User: What is the target, and where does the binder sit?

Model: It is a redoxin domain-containing protein from Saccharibacter. The site spans the loop around W and C of its WCGPC motif, neighbouring loops, and helices bearing several arginines. Every structure and outcome here is a computed prediction, not an assay result.

User: The target is: MMAVMLTFWKKKRRLIRTIGAAILATGAVLHNCATAEEMQKLQELTVQAPLSAPFTLQLQGPDHTQRLTPSGKPYILHLWATWCGPCRLELPKLSHFIQAHPDLPIVPVAVESGAPERVSAFTQRLSLQGLPIWVGEQSAIQSALSHLKDTGLPMTVLVDSQGRIRAVSDGGIAWDSPDSQQSLQQLLREAK

The starting minibinder, 64 residues long, is: QEEDELDEMFEEFLNYYYRNYKGNPEEIVEHVEKYFTKEEQKEFFKKYPEYRKYLRERFLRKRR

A model of the two together, with the target as the first chain:
């Protein structure tokens, strides 16, 4: 929270944090309990023929930068935004999954959400301590995804060892599914 | 600074809907009602009162 607004907004920040935590728990319960919106399971993804040419993506974090280039290692790119409702519902599960599996190459990237400091403040208000903070330009990703019709958020893509997209989700992922670790490892093996 | 951050989030949200869905106000309000916190909803409709007429409760009331 920024200095000028802190004293005025302290009561509202505390209320927003309480409401945000309740909404995350309620949202997760509503998403799972309402059963109207099913998140895709990782085991339902299949490695397809390349959907893109090799690409490069520049990421900005709060303290440093990262450049994703074709490197001989496959990875999972997960695009989200602070205002994206379905993204918010899955963030606690994604954060927990990343923390539980630090050896898995999952790169969450906030798009259309402002500077890394704003994204970091947002995740702190939601108590998401394990979520890496990276900000990227959606236009670079849209250029790489020119063959795909779905450009909504959240989006999860499997990037192969040559930097090409080999699978895409069209929405949220059930990160807390019992099979998620094994399914992701299988996808990464197939994307070598 | 918090007020600026929330205002910036709303602007980024609206800009996304403008670019991708022609700024359809019914879709904007549906997203706000479904996903924004109650405090965010309060602040959103305070800042953008023109969207209040699209609230789900007012549509349901009109259908009676």
């Amino acid at each position: 929270m920024m200095a000028v607004m802190l004293t005025f907004w302290k009561k509202k920040r505390r209320l927003i944090r309480t409401i945000g935590a309740a909404i995350l728990a309620t949202g997760a319960v509503l998403h799972n309990c309402a059963t109207a919106e099913e998140m895709q399971k990782l085991q339902e993804l299949t490695v397809q023929a390349p959907l893109s040419a090799p690409f490069t993506l520049q990421l900005q974090g709060p303290d440093h930068t990262q450049r994703l280039t074709p490197s001989g290692k496959p990875y999972i790119l997960h695009l989200w935004a602070t205002w994206c409702g379905p993204c918010r519902l899955e963030l606690p599960k994604l954060s927990h999954f990343i923390q539980a599996h630090p050896d898995l190459p999952i790169v969450p990237v906030a798009v259309e959400s402002g500077a890394p400091e704003r994204v970091s403040a947002f995740t702190q208000r939601l108590s998401l301590q394990g979520l890496p903070i990276w900000v990227g330009e959606q236009s670079a990703i849209q250029s790489a995804l020119s063959h795909l019709k779905d450009t909504g958020l959240p989006m999860t893509v499997l990037v192969d060892s040559q930097g090409r997209i080999r699978a895409v989700s069209d929405g949220g992922i059930a990160w807390d599914s019992p099979d998620s670790q094994q399914s992701l490892q299988q996808l990464l093996r197939e994307a070598k | 600074q918090e007020e600026d951050e929330l205002d910036e989030m709303f602007e980024e949200f609206l800009n996304y809907y403008y670019r991708n869905y022609k700024g359809n106000p019914e879709e904007i309000v549906e997203h706000v009602e479904k996903y924004f916190t109650k405090e965010e909803q309060k602040e959103f409709f305070k800042k953008y009162p023109e969207y209040r007429k699209y609230l789900r409760e007012r549509f349901l009331r009109k259908r009676r």

The first mutant is E2→R/E30→D. Neither binder glutamate, in helices 1 and 2 respectively, has a steady target contact. What is this likely to do to binding?

Model: Likely enhance it, so this becomes the current lead. The pose shifts and R2 lies against target R125, while D30 makes no lasting contact. That packing may outweigh the like charges, but neither mutation can be credited alone.

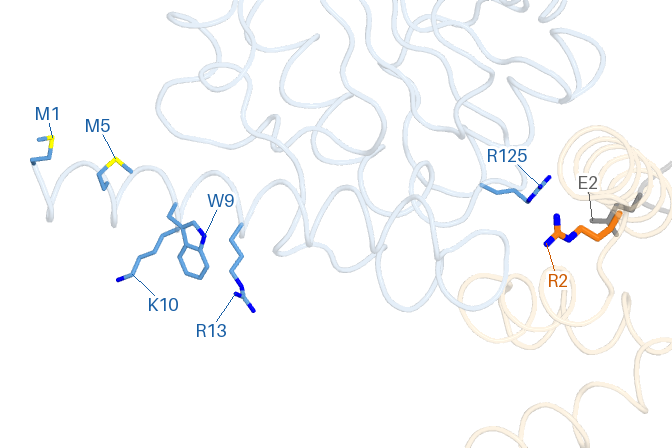
E2→R near target R125, with the old side chain gray, the new one orange and target residues blue. In every panel, a dashed line is a polar contact in that particular model; the text counts only contacts that most of the models share.

User: In helix 1, binder M9 rests on target W83. Binder E12 touches E112 and S113, hydrogen-bonds to the G114 backbone and salt-bridges to R118. Is M9→F/E12→D a worse binder than the current lead?

Model: Yes, it is predicted to bind worse, with no reliable pose. A rigid ring may fit poorly against W83, or the shorter aspartate may fall short of its partners.

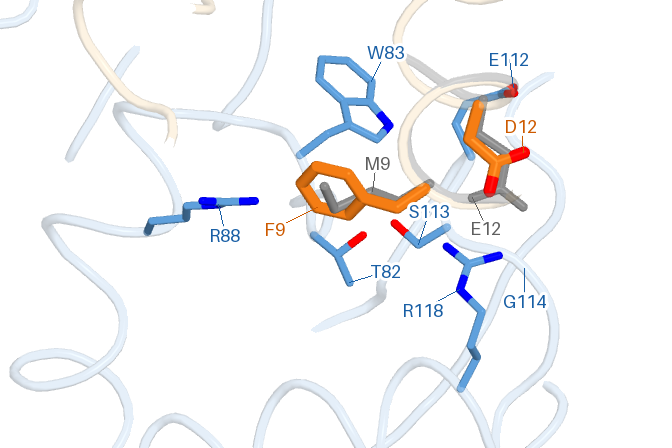
M9→F/E12→D laid onto the lead's pose, with target W83, E112 and R118.

User: Binder K34, in helix 2, only grazes target T35 in the current lead. Does K34→E weaken binding?

Model: Yes, in the prediction it does. The pose shifts, E34 forms a salt bridge with target R13, and binder Y16 picks up target E112 and L153. These added contacts don't explain the loss.

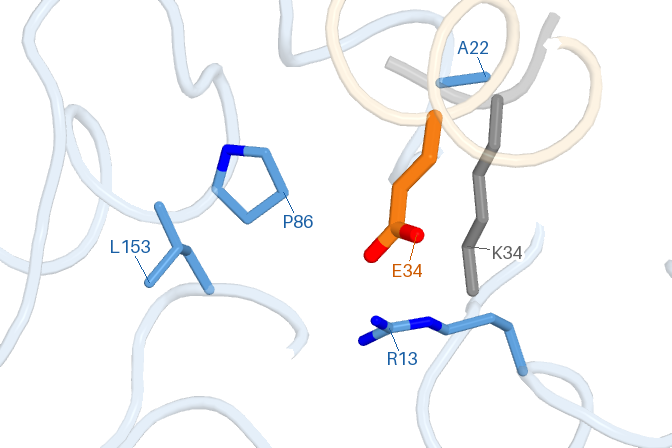
K34→E in the new pose, with target R13, P86 and L153.

User: K34→M/R58→K replaces that lysine along with binder R58, which has no steady target contact in helix 4. Is it an improvement?

Model: No, it is a predicted step backward. The binder sits differently, with M34 just brushing target P86 and K58 contacting nothing consistently. Either mutation could be responsible.

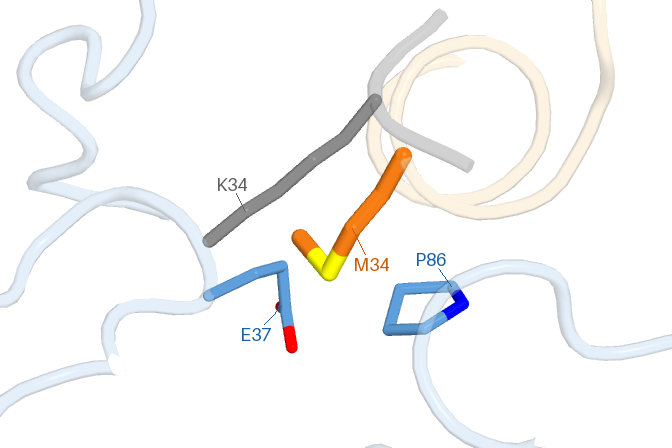
K34→M in the new pose, with target E37 and P86.

User: Binder E8, in helix 1, lies against target R118 and forms a salt bridge with it. Would E8→N hurt the grip?

Model: Yes, it is expected to weaken binding greatly, and no dependable pose emerges. Asparagine is shorter and neutral, so losing the charge pair is the probable cause.

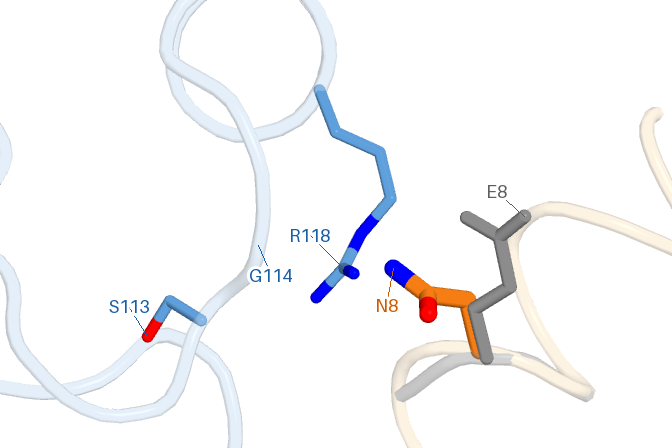
E8→N laid onto the lead's pose, with target S113, G114 and R118.

User: Binder H31, in helix 2, hydrogen-bonds to the backbone of target W83 and G85 and touches C84. After H31→F, how well does it bind?

Model: Probably less well than before, and its placement is uncertain. Phenylalanine keeps a ring but lacks histidine's nitrogens, so it presumably leaves those backbone groups without a partner.

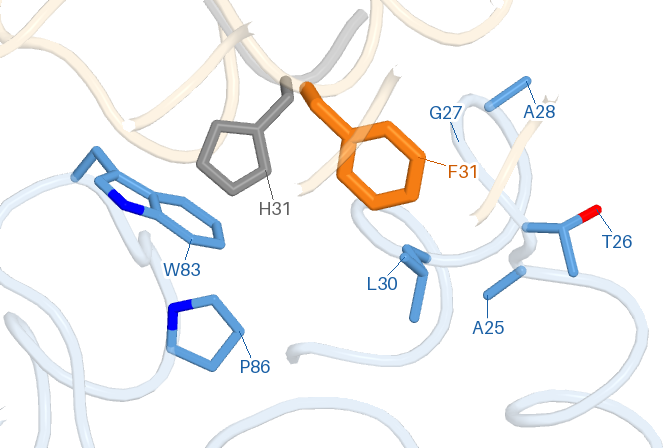
H31→F laid onto the lead's pose, with target W83 and P86.

User: What is M9→K, at the binder methionine resting on target W83, likely to do?

Model: Likely diminish binding sharply, leaving no trustworthy pose. Lysine is as flexible as methionine, but it would bring a positive charge to a greasy contact near target arginines.

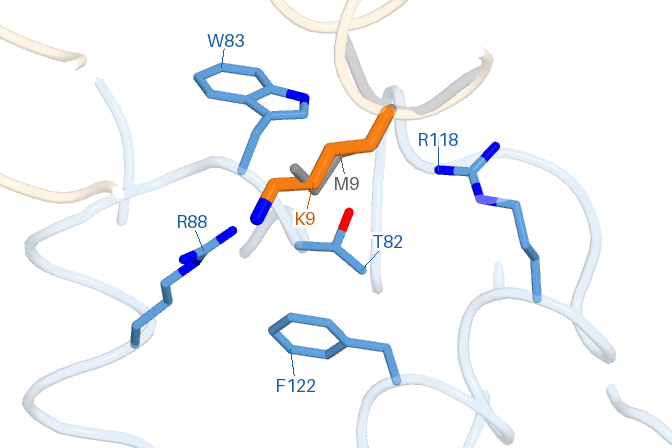
M9→K laid onto the lead's pose, with target W83, R88 and R118.

User: E8→R replaces the binder glutamate paired with target R118. Is it worse than the current lead?

Model: Yes, the prediction is worse, without a settled pose. Like asparagine, arginine cannot form that salt bridge, which suggests the acid matters. The contacts don't explain why asparagine loses more.

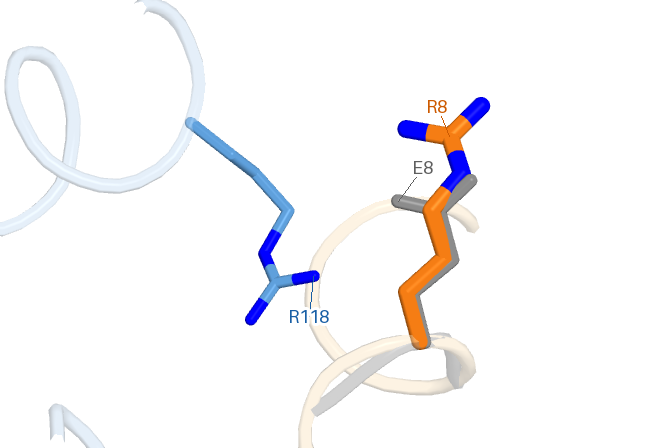
E8→R laid onto the lead's pose, with target R118.

User: Does M9→R, again at the binder's contact with target W83, weaken binding?

Model: Yes, it is predicted to, though less severely than lysine, and the pose is unresolved. Together the two suggest that positive charge is poorly suited to this spot.

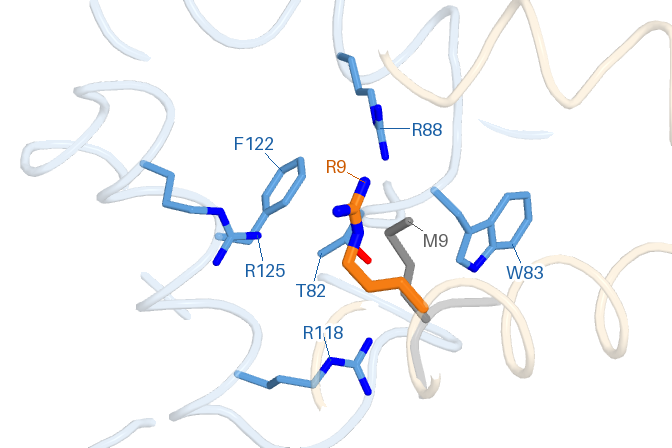
M9→R laid onto the lead's pose, with target W83, R118 and R125.

User: Is K34→N, which replaces the binder lysine grazing target T35, an improvement?

Model: No, it is modelled as on par, so the current lead stays. The pose shifts, N34 holds no steady contact, and binder Y16 gains target E112. A positive charge here seems dispensable, although the glutamate mutant shows that not every substitute will do.

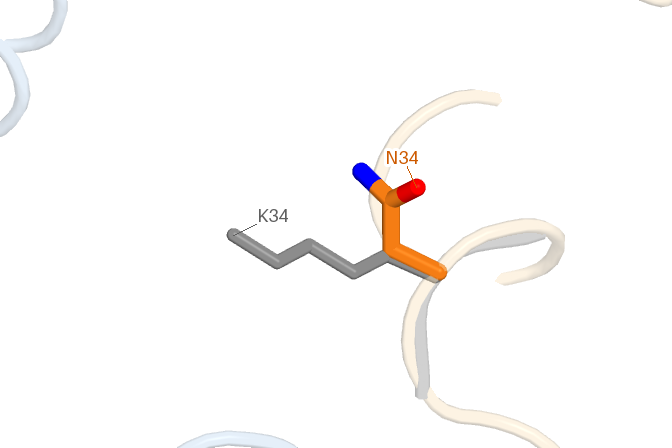
K34→N in the new pose, with no target residue close enough to draw.

User: Binder D30 has no regular target contact, while binder E40, in helix 3, salt-bridges to target R88. Would D30→Y/E40→P hurt the grip?

Model: Yes, weaker binding is expected, with no clear pose. Proline removes the acid and may disturb the helix, but the tyrosine could also contribute.

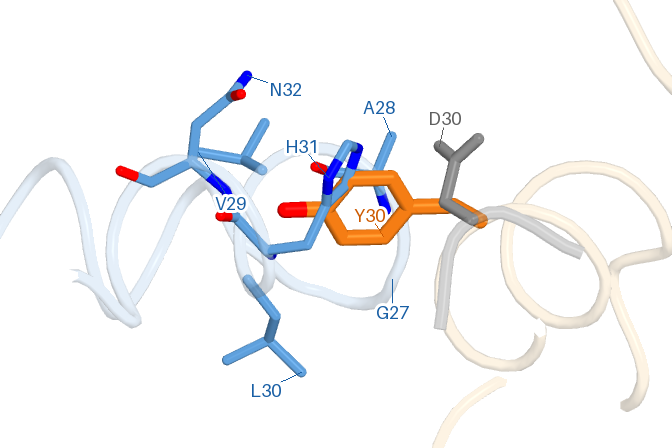
D30→Y laid onto the lead's pose, with target residues G27 to N32.

User: Binder Y21, in helix 1, makes no lasting target contact. After Y21→N, how well does it bind?

Model: Probably better than before, and Y21→N joins the current lead. The pose shifts, but N21 makes no lasting contact either, so the contacts leave the gain unexplained.

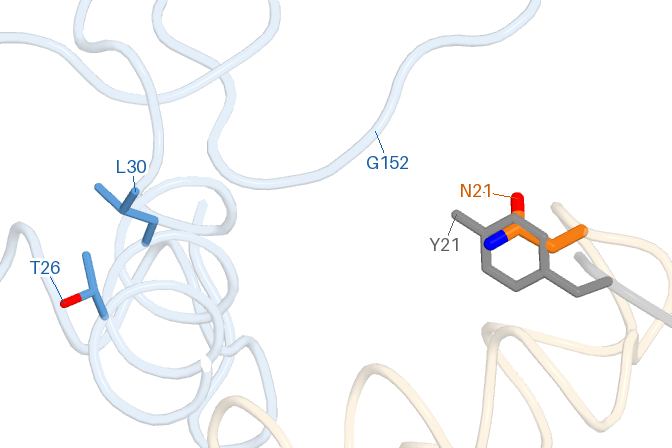
Y21→N with target T26, L30 and G152.

User: Binder R2 lies against the like-charged target R125. Binder E12 touches E112 and S113 and has polar bonds to G114 and R118. What is R2→Y/E12→L likely to do?

Model: Likely enhance binding, and both mutations are carried forward. In a shifted pose, Y2 rests on R125, and L12 still touches E112 and S113 but gives up the polar bonds. Binder M9 also reaches target T82. Each mutation plausibly keeps the packing while removing a charge beside a like charge, though their shares can't be separated.

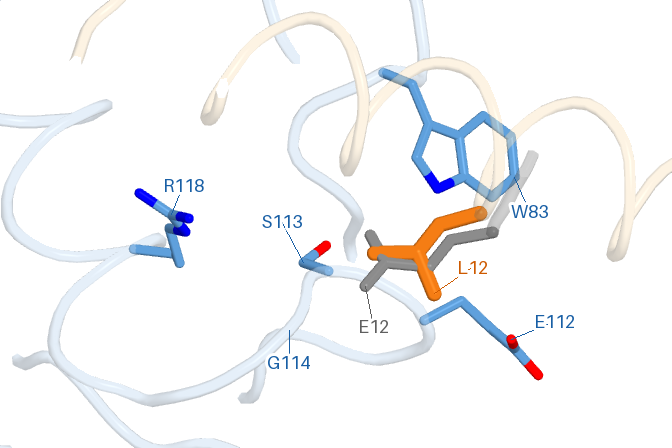
E12→L with target E112, S113, G114 and R118.

User: Binder E33, in helix 2, has no steady target contact. Is E33→A worse than the current lead?

Model: No, it is predicted to bind better and becomes the current lead. The pose shifts, with A33 also making no steady contact. Alanine may stabilize the helix, but no contact accounts for the gain.

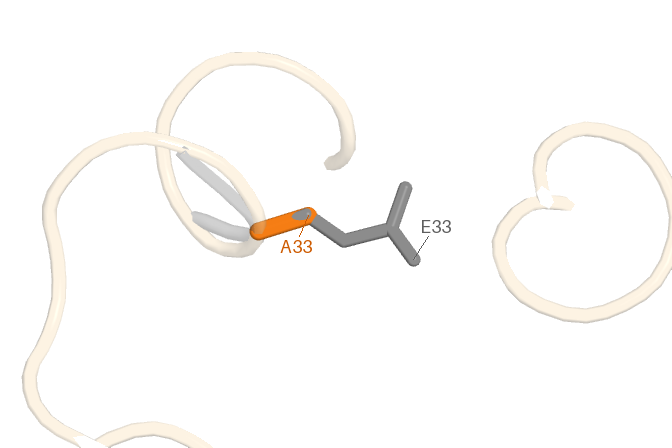
E33→A, with no target residue close enough to draw.

User: Binder Y2 rests on target R125, and binder L12 on E112 and S113. Does Y2→R/L12→D weaken binding?

Model: Yes, and the predicted loss is large. The pose shifts and R2 loses hold of R125. D12 gains a salt bridge to R118 but presses against the like-charged E112. Binder E5 loses target R118 and binder M9 loses T82, while binder N15 gains E112 and binder Y35 gains W83 and C84. Repulsion at E112 and the lost tyrosine packing could both contribute.

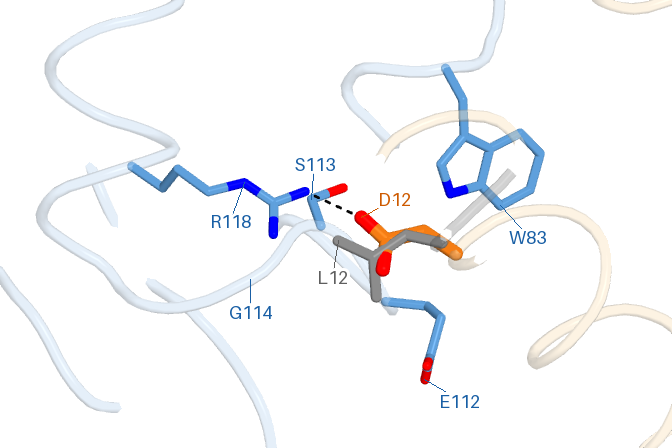
L12→D with target W83, E112, S113 and R118.

User: Which design is best overall?

Model: The one carrying E2→Y/E12→L/Y21→N/E30→D/E33→A. It is predicted to bind far better than the start, with a confidently modelled interface.

Its sequence is: QYEDELDEMFELFLNYYYRNNKGNPEEIVDHVAKYFTKEEQKEFFKKYPEYRKYLRERFLRKRR

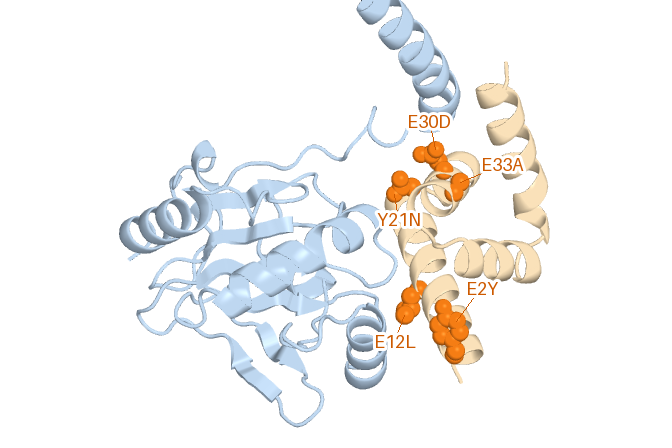
The final complex, with the target pale blue, the binder pale orange and side chains that differ from the start as orange spheres.

User: What does this target want from a binder?

Model: The predictions favor a nonpolar surface around target W83, ringed by complementary charges. Binder M9, F13, Y16 and F36 cover that tryptophan, and Y35 lies across target G85, P86 and L89. Binder H31 supplies hydrogen bonds to the W83 and G85 backbone.

Binder acids meet the target's arginines: E8 pairs with R118, E5 with R118 and R125, and E40 with R88. Binder R19 and K34 pair with target E112 and E37. Single mutations most clearly support an acid at 8, an uncharged side chain like methionine at 9 and a hydrogen-bonding one at 31. Tyrosine at 2 and leucine at 12 are favored as a pair, while asparagine at 21 and alanine at 33 help without steady target contacts.

The predictions argue against positive charge at 9, losing the acid at 8, phenylalanine at 31 and glutamate at 34. Aspartate at 12 and proline at 40 are also suspect, though each appears only alongside another mutation. A new salt bridge is no guarantee, since both E34 and D12 form one in mutants predicted to bind worse.